# Designing a minibinder against lipoprotein LpqN

How does a small helical protein grip a surface that is part grease and part charge? This site on lipoprotein LpqN places hydrophobic side chains on exposed strands, near acidic and basic groups. Covering the first kind sheds water favorably, while covering the second can be costly without polar partners.

Target sequence: MTSQQVFPSEAFPAYPIISVNAPAGWTQQVVPDAVGALLAPAAEGRYTANVVISVSRRLPGYQLQDIAASVDSFLDALPDAVLLGTEPVVINGRDWHVREARYSHPQAGSLAQFTAVTVVHQHAAADIVQLTGSCQPSEDEDLKAIYSLVASADVTPAPLPAQ

Starting binder, 86 residues: SLRDAVEADPEMKSDLEDLDSGLDNKRFAKFAIKVYRAARKNGVDPDTLDELRKLIDKLFVAKNSGDPNVGDIARALRDFIKALLA

Folding the sequences together gives this model.
Amino acid sequence: MTSQQVFPSEAFPAYPIISVNAPAGWTQQVVPDAVGALLAPAAEGRYTANVVISVSRRLPGYQLQDIAASVDSFLDALPDAVLLGTEPVVINGRDWHVREARYSHPQAGSLAQFTAVTVVHQHAAADIVQLTGSCQPSEDEDLKAIYSLVASADVTPAPLPAQ
Amino acid sequence: SLRDAVEADPEMKSDLEDLDSGLDNKRFAKFAIKVYRAARKNGVDPDTLDELRKLIDKLFVAKNSGDPNVGDIARALRDFIKALLA
Repeated sequence: MTSQQVFPSEAFPAYPIISVNAPAGWTQQVVPDAVGALLAPAAEGRYTANVVISVSRRLPGYQLQDIAASVDSFLDALPDAVLLGTEPVVINGRDWHVREARYSHPQAGSLAQFTAVTVVHQHAAADIVQLTGSCQPSEDEDLKAIYSLVASADVTPAPLPAQ
Repeated sequence: SLRDAVEADPEMKSDLEDLDSGLDNKRFAKFAIKVYRAARKNGVDPDTLDELRKLIDKLFVAKNSGDPNVGDIARALRDFIKALLA
């Protein structure tokens, strides 16, 4: 005897709905292992500023504080990384933890990274939503565009499937 | 105040006391980042935070690229921090 199993379902929900506002000219592109990505207009000889959106699923009960506690271990794993700071922020009524860092990339040189994480509590899961912005630190307009994009984030649980 | 927050942290207080006699480049870079983090926590105005960040970023890029002006950039950052903490 067999039974049809369909995903997503009530027991295995879809990922959260994620919306952000991006500057004019930024485009969505498929990036492996991401649920979304936005890239600035390309220019020759210049690192393309980008925001990558990822989701990691955890069991119920996982909390935002668990992610915040792991921020300093990032420096231990990336010995050339420099942490400028971390802080809690509220964006569109949701608690986020943000991190700002600098690191050296073998091909791109110095890069700025701005990371924002939140936990979306869904039926039977806790989904970590992460926005990771990257640009060159010398490109102030790109950095501020990433800040604004992240500050516009609106993340909601997926609706439950109809019976 | 920001000055009070810096002086309440033993490591930052020691860095501040040694600032004029000279910190090595690595110790100075770490001090500047600690000041930036303290300034964020203590409600320093956004424009001042932005200027401090830009100077730290200039130093980071200059050190990574071997820029001959790295010393001038470090001095500008030190003068900014001294003014901020005065």

All structures and outcomes here are computed, and none is measured in the lab.

The binder starts with helix 3 against the target strand carrying V82 and L84. Helix 4 reaches the target's R102, P137, D140 and K144. Every mutation is in the binder, and each mutant is built on and compared with the best design so far.

## 1. K63D

Q: What does reversing a charge on helix 4 do?

A: The mutant ranks lower. K63 has no stable contact with the target, yet with aspartate the model cannot place the binder confidently. The contacts leave this unexplained, though aspartate's poor fit in helices may contribute.

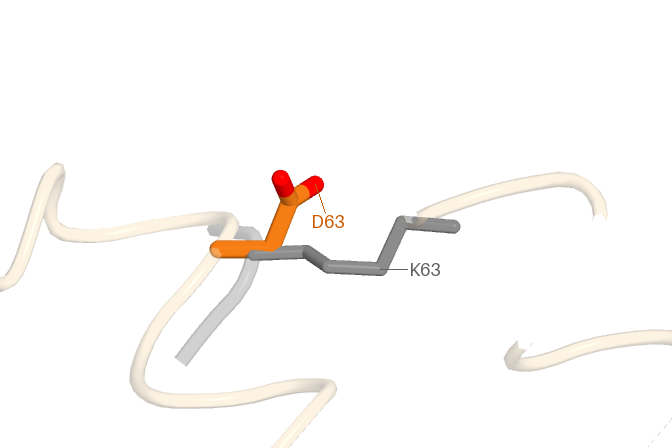
K63D has no target residue near enough to draw; close-ups show the old side chain in gray, the new in orange and target residues in blue. The close-ups each come from a single predicted structure, whose polar contacts are dashed; the discussion ignores those that don't recur across predictions.

## 2. V61A

Q: What if this helix 4 valine shrinks to alanine?

A: It ranks lower. V61 rests against P137 in a target loop, and the mutant has no reliable pose. Alanine probably covers too little of the proline's nonpolar ring.

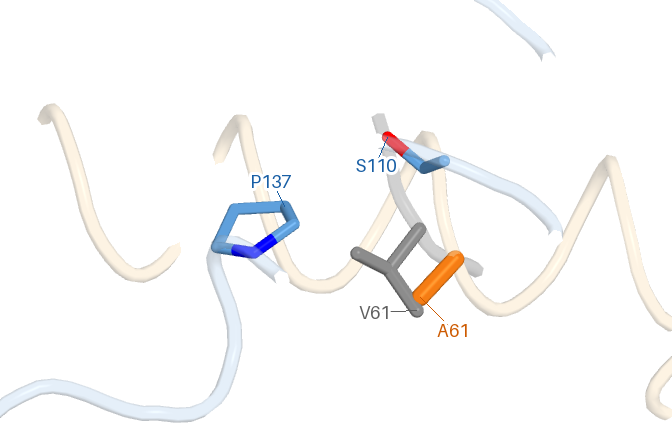
V61A beside the target's S110 and P137.

## 3. F60H

Q: Can histidine stand in for phenylalanine on helix 4?

A: The swap ranks lower. F60 nestles among the target's V82, R102, Y103 and S110, whereas H60 leaves the binder's placement uncertain. A smaller, more polar ring likely suits this patch less well.

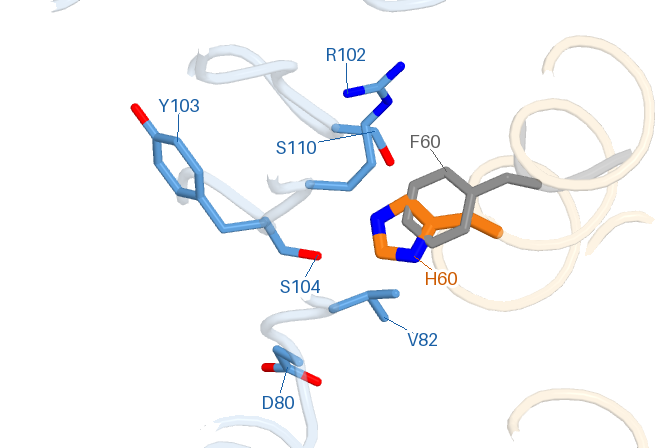
F60H with target residues including V82, R102, Y103 and S110.

## 4. D50E

Q: How does a longer acid fare on helix 4?

A: Glutamate ranks lower. D50 forms a salt bridge with the target's K144 while sitting near the like-charged D140. The mutant has no dependable pose to inspect, but the extra carbon may upset that balance.

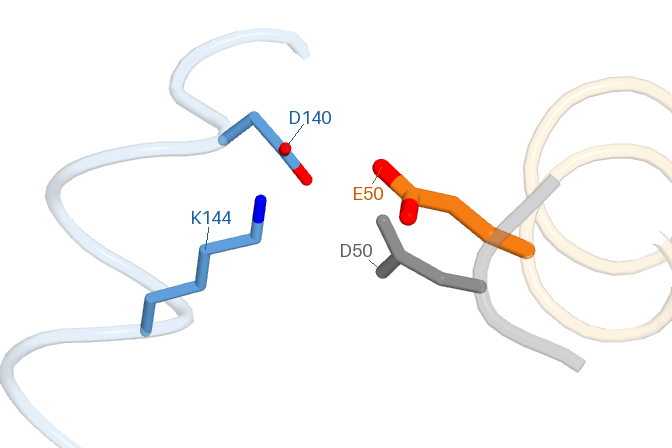
D50E with the target's D140 and K144.

## 5. L52F

Q: What happens when a helix 4 leucine becomes aromatic?

A: This mutant ranks higher, and F52 is carried forward. Neither side chain holds a contact with the target. Elsewhere, the binder's R40 gains a hydrogen bond to the backbone of target L84, while binder R37 slips off target G85. The ring may act indirectly by adjusting how the helices pack.

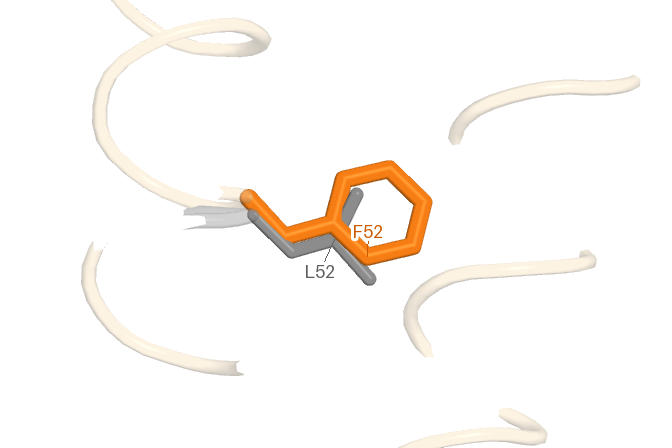
L52F, with no target residue near enough to draw.

## 6. A29I

Q: What does a bulkier hydrophobic residue do on helix 3?

A: Isoleucine ranks higher and is kept. Neither residue touches the target consistently here, although target V82 is nearby. The binder's Y36 leaves target L84, and its R40 loses target G85 and a salt bridge to E100. These losses offer no explanation for the gain.

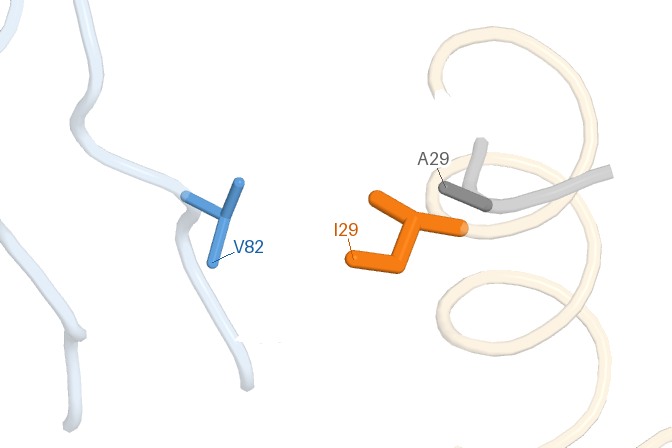
A29I near the target's V82.

## 7. R75Q

Q: What comes of removing a positive charge from helix 5?

A: The design ranks higher, so Q75 joins F52 and I29. Neither arginine nor glutamine engages the target, and the contacts give no reason for the improvement.

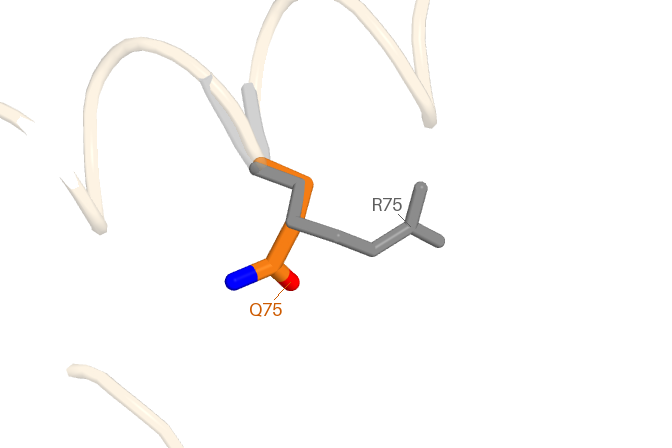
R75Q, with no target residue in drawing range.

## 8. F60E

Q: How does an acid do at position 60?

A: It ranks far lower. In place of F60's packing on the target's V82, R102, Y103 and S110, there is no trustworthy pose. Glutamate might seem a natural partner for R102, but this result and F60H both suggest that the patch prefers a large nonpolar ring.

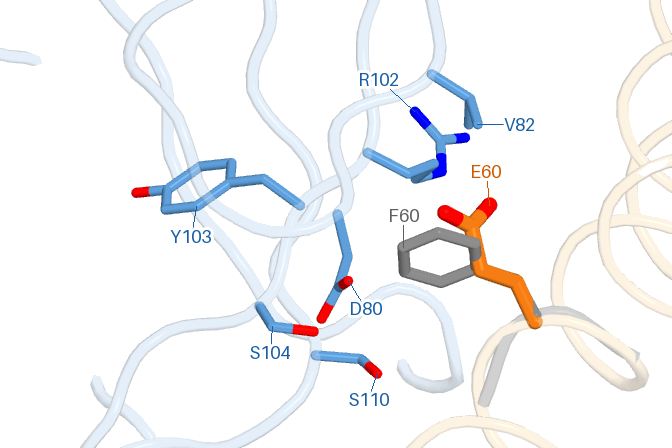
F60E laid onto the earlier design's pose, with target residues including V82, R102, Y103 and S110.

## 9. I29V

Q: What if position 29 is trimmed by one carbon?

A: Valine ranks far lower. In the best design so far, I29 grazes the target's V82, a touch that V29 lacks. Binder D57 also stops packing on target R102, while binder N64 gains a hydrogen bond to S110. Isoleucine's reach may explain why it beats both alanine and valine, but so faint a contact hardly accounts for so large a drop.

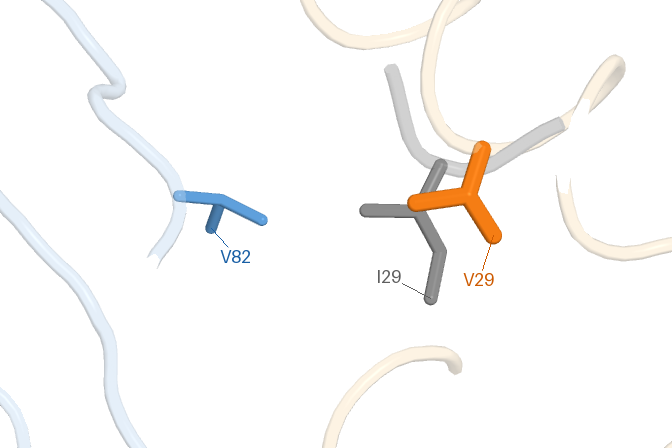
I29V near the target's V82.

## 10. R37A

Q: What follows when a helix 3 arginine is cut back to alanine?

A: The result ranks lower. R37 lies against the target's L84, and alanine loses that contact. Binder D57 again loses its packing on target R102. Arginine's long hydrocarbon stem probably helps cover the leucine.

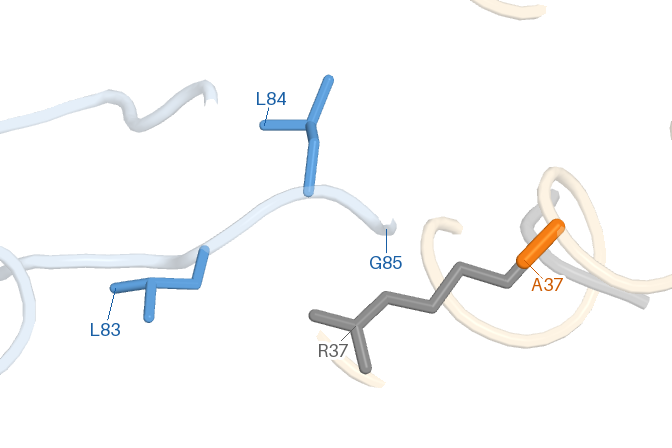
R37A beside the target's L83, L84 and G85.

## 11. I33G

Q: What does deleting a whole side chain from helix 3 do?

A: Glycine ranks higher and enters the best design so far. I33 packs against the target's V82 and L84, whereas G33 only brushes V82, L83 and L84. The binder's K30 now hydrogen bonds to the target backbone at L78 and A81, and Y36 returns to L84, though K54 stops packing on target D140. Glycine usually destabilizes helices, but here it may let helix 3 settle closer to the strand.

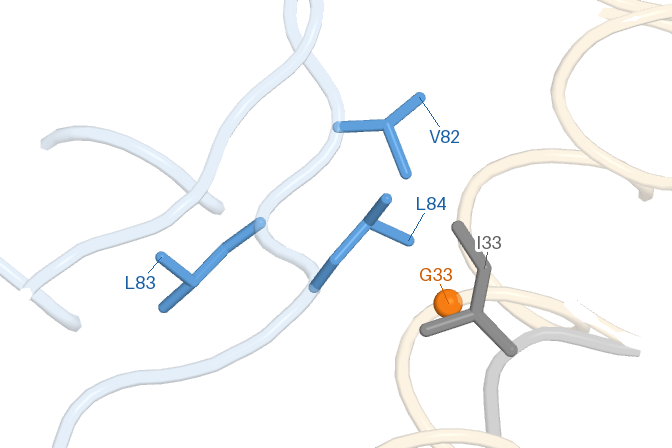
I33G with the target's V82, L83 and L84.

## 12. G33D

Q: How does aspartate fare in that same spot?

A: This one ranks far lower. Where glycine sat lightly on the strand, D33 presses on the target's L84 and hydrogen bonds to the G85 backbone, and the pose shifts. Binder K26 picks up target A81 and V82, and K30 moves onto V82. However, K30 loses its backbone bonds and Y36 leaves L84. As with isoleucine, a side chain seems to get in the way, and charge beside a leucine probably adds to the cost.

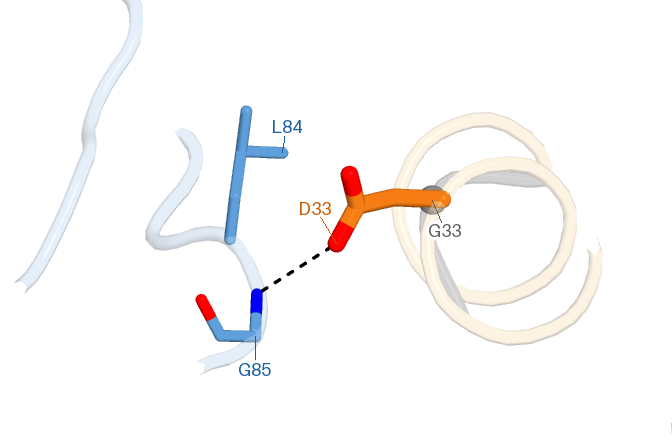
G33D with the target's L84 and G85, the old binder laid onto the new pose.

## 13. S21D

Q: What does adding an acid to helix 2 do?

A: The mutant ranks about the same, and S21 stays. Neither residue makes lasting contact with the target, which fits the lack of effect.

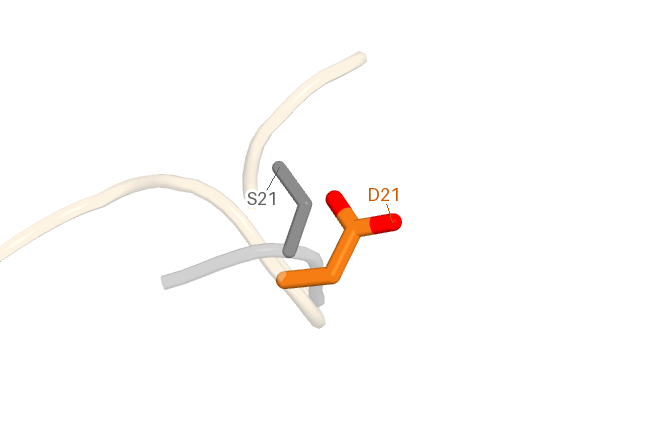
S21D, with no target residue close enough to show.

## 14. Y36I

Q: Can isoleucine replace the tyrosine on helix 3?

A: The ranking is essentially level, so Y36 remains. Both side chains lean on the target's L84, suggesting that either nonpolar surface will serve. Binder K30's bond to target L78, R40's salt bridge to E87 and D57's packing on R102 disappear at little apparent cost.

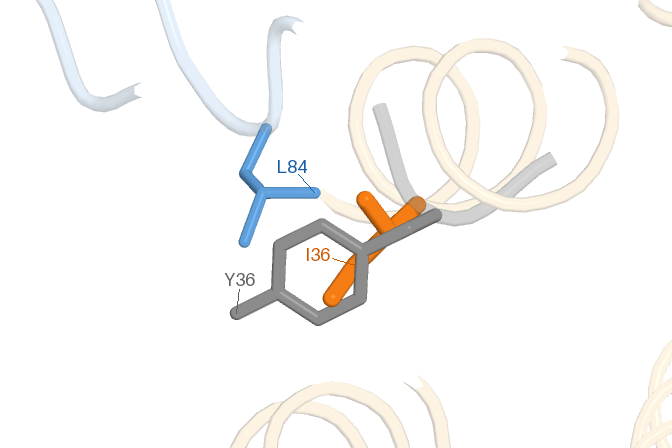
Y36I with the target's L84.

## 15. K54F

Q: What if a helix 4 lysine turns into phenylalanine?

A: Phenylalanine ranks lower. K54 forms a salt bridge with the target's D140, despite the like-charged K144 nearby, while F54 finds no steady partner. Binder K30 also loses target L78, and binder R53 comes off L143. The salt bridge seems worth more than relief from the repulsion.

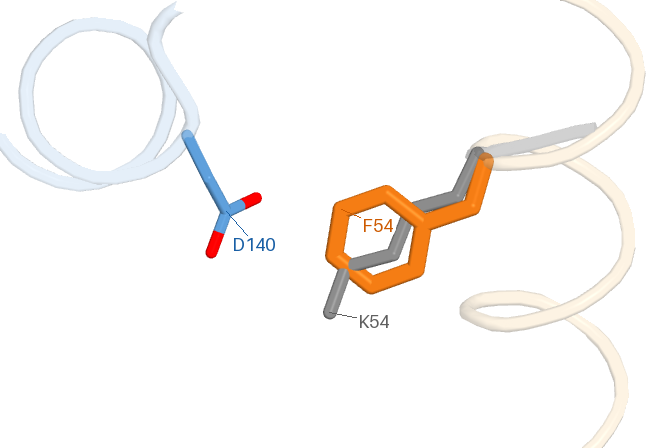
K54F near the target's D140.

## What LpqN wants from a binder

The best design overall is A29I/I33G/L52F/R75Q. It ranks far higher than the start, with a confidently predicted interface.

Final sequence: SLRDAVEADPEMKSDLEDLDSGLDNKRFIKFAGKVYRAARKNGVDPDTLDEFRKLIDKLFVAKNSGDPNVGDIAQALRDFIKALLA

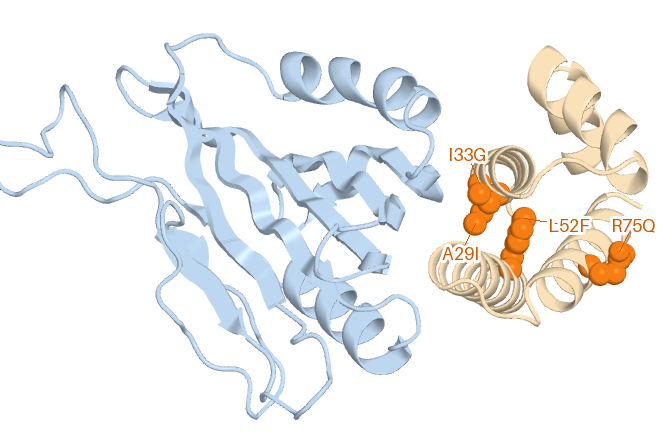
The final complex, with the target in pale blue, the binder in pale orange and side chains that differ from the start as orange spheres.

On helix 3, the predictions favor isoleucine at 29 against the target's V82 and glycine at 33 facing the strand. Tyrosine or isoleucine at 36 and arginine at 37 cover target L84. In the final model, R37 also pairs with target D76 and bonds to the L83 backbone. Binder K30 bonds to the target backbone at D76, L78 and A81, and R40 pairs with E87, though neither binder residue is tested by mutation.

On helix 4, they favor phenylalanine at 60 in the patch around target V82 and R102, and valine at 61 on P137. Charges should complement the target, with a short acid at 50 for K144 and lysine at 54 for D140. Untested contacts complete this face: binder R53 with target D140, I56 with L84, D57 with R102, and N64 with S104 and S110.

The predictions disfavor polar replacements at 60, smaller residues at 29, 37 or 61, and isoleucine or especially aspartate at 33. Glutamate at 50 and phenylalanine at 54 also rank lower. Positions without target contacts count too: F52 and Q75 are favored and aspartate at 63 is not, for reasons the interface does not reveal.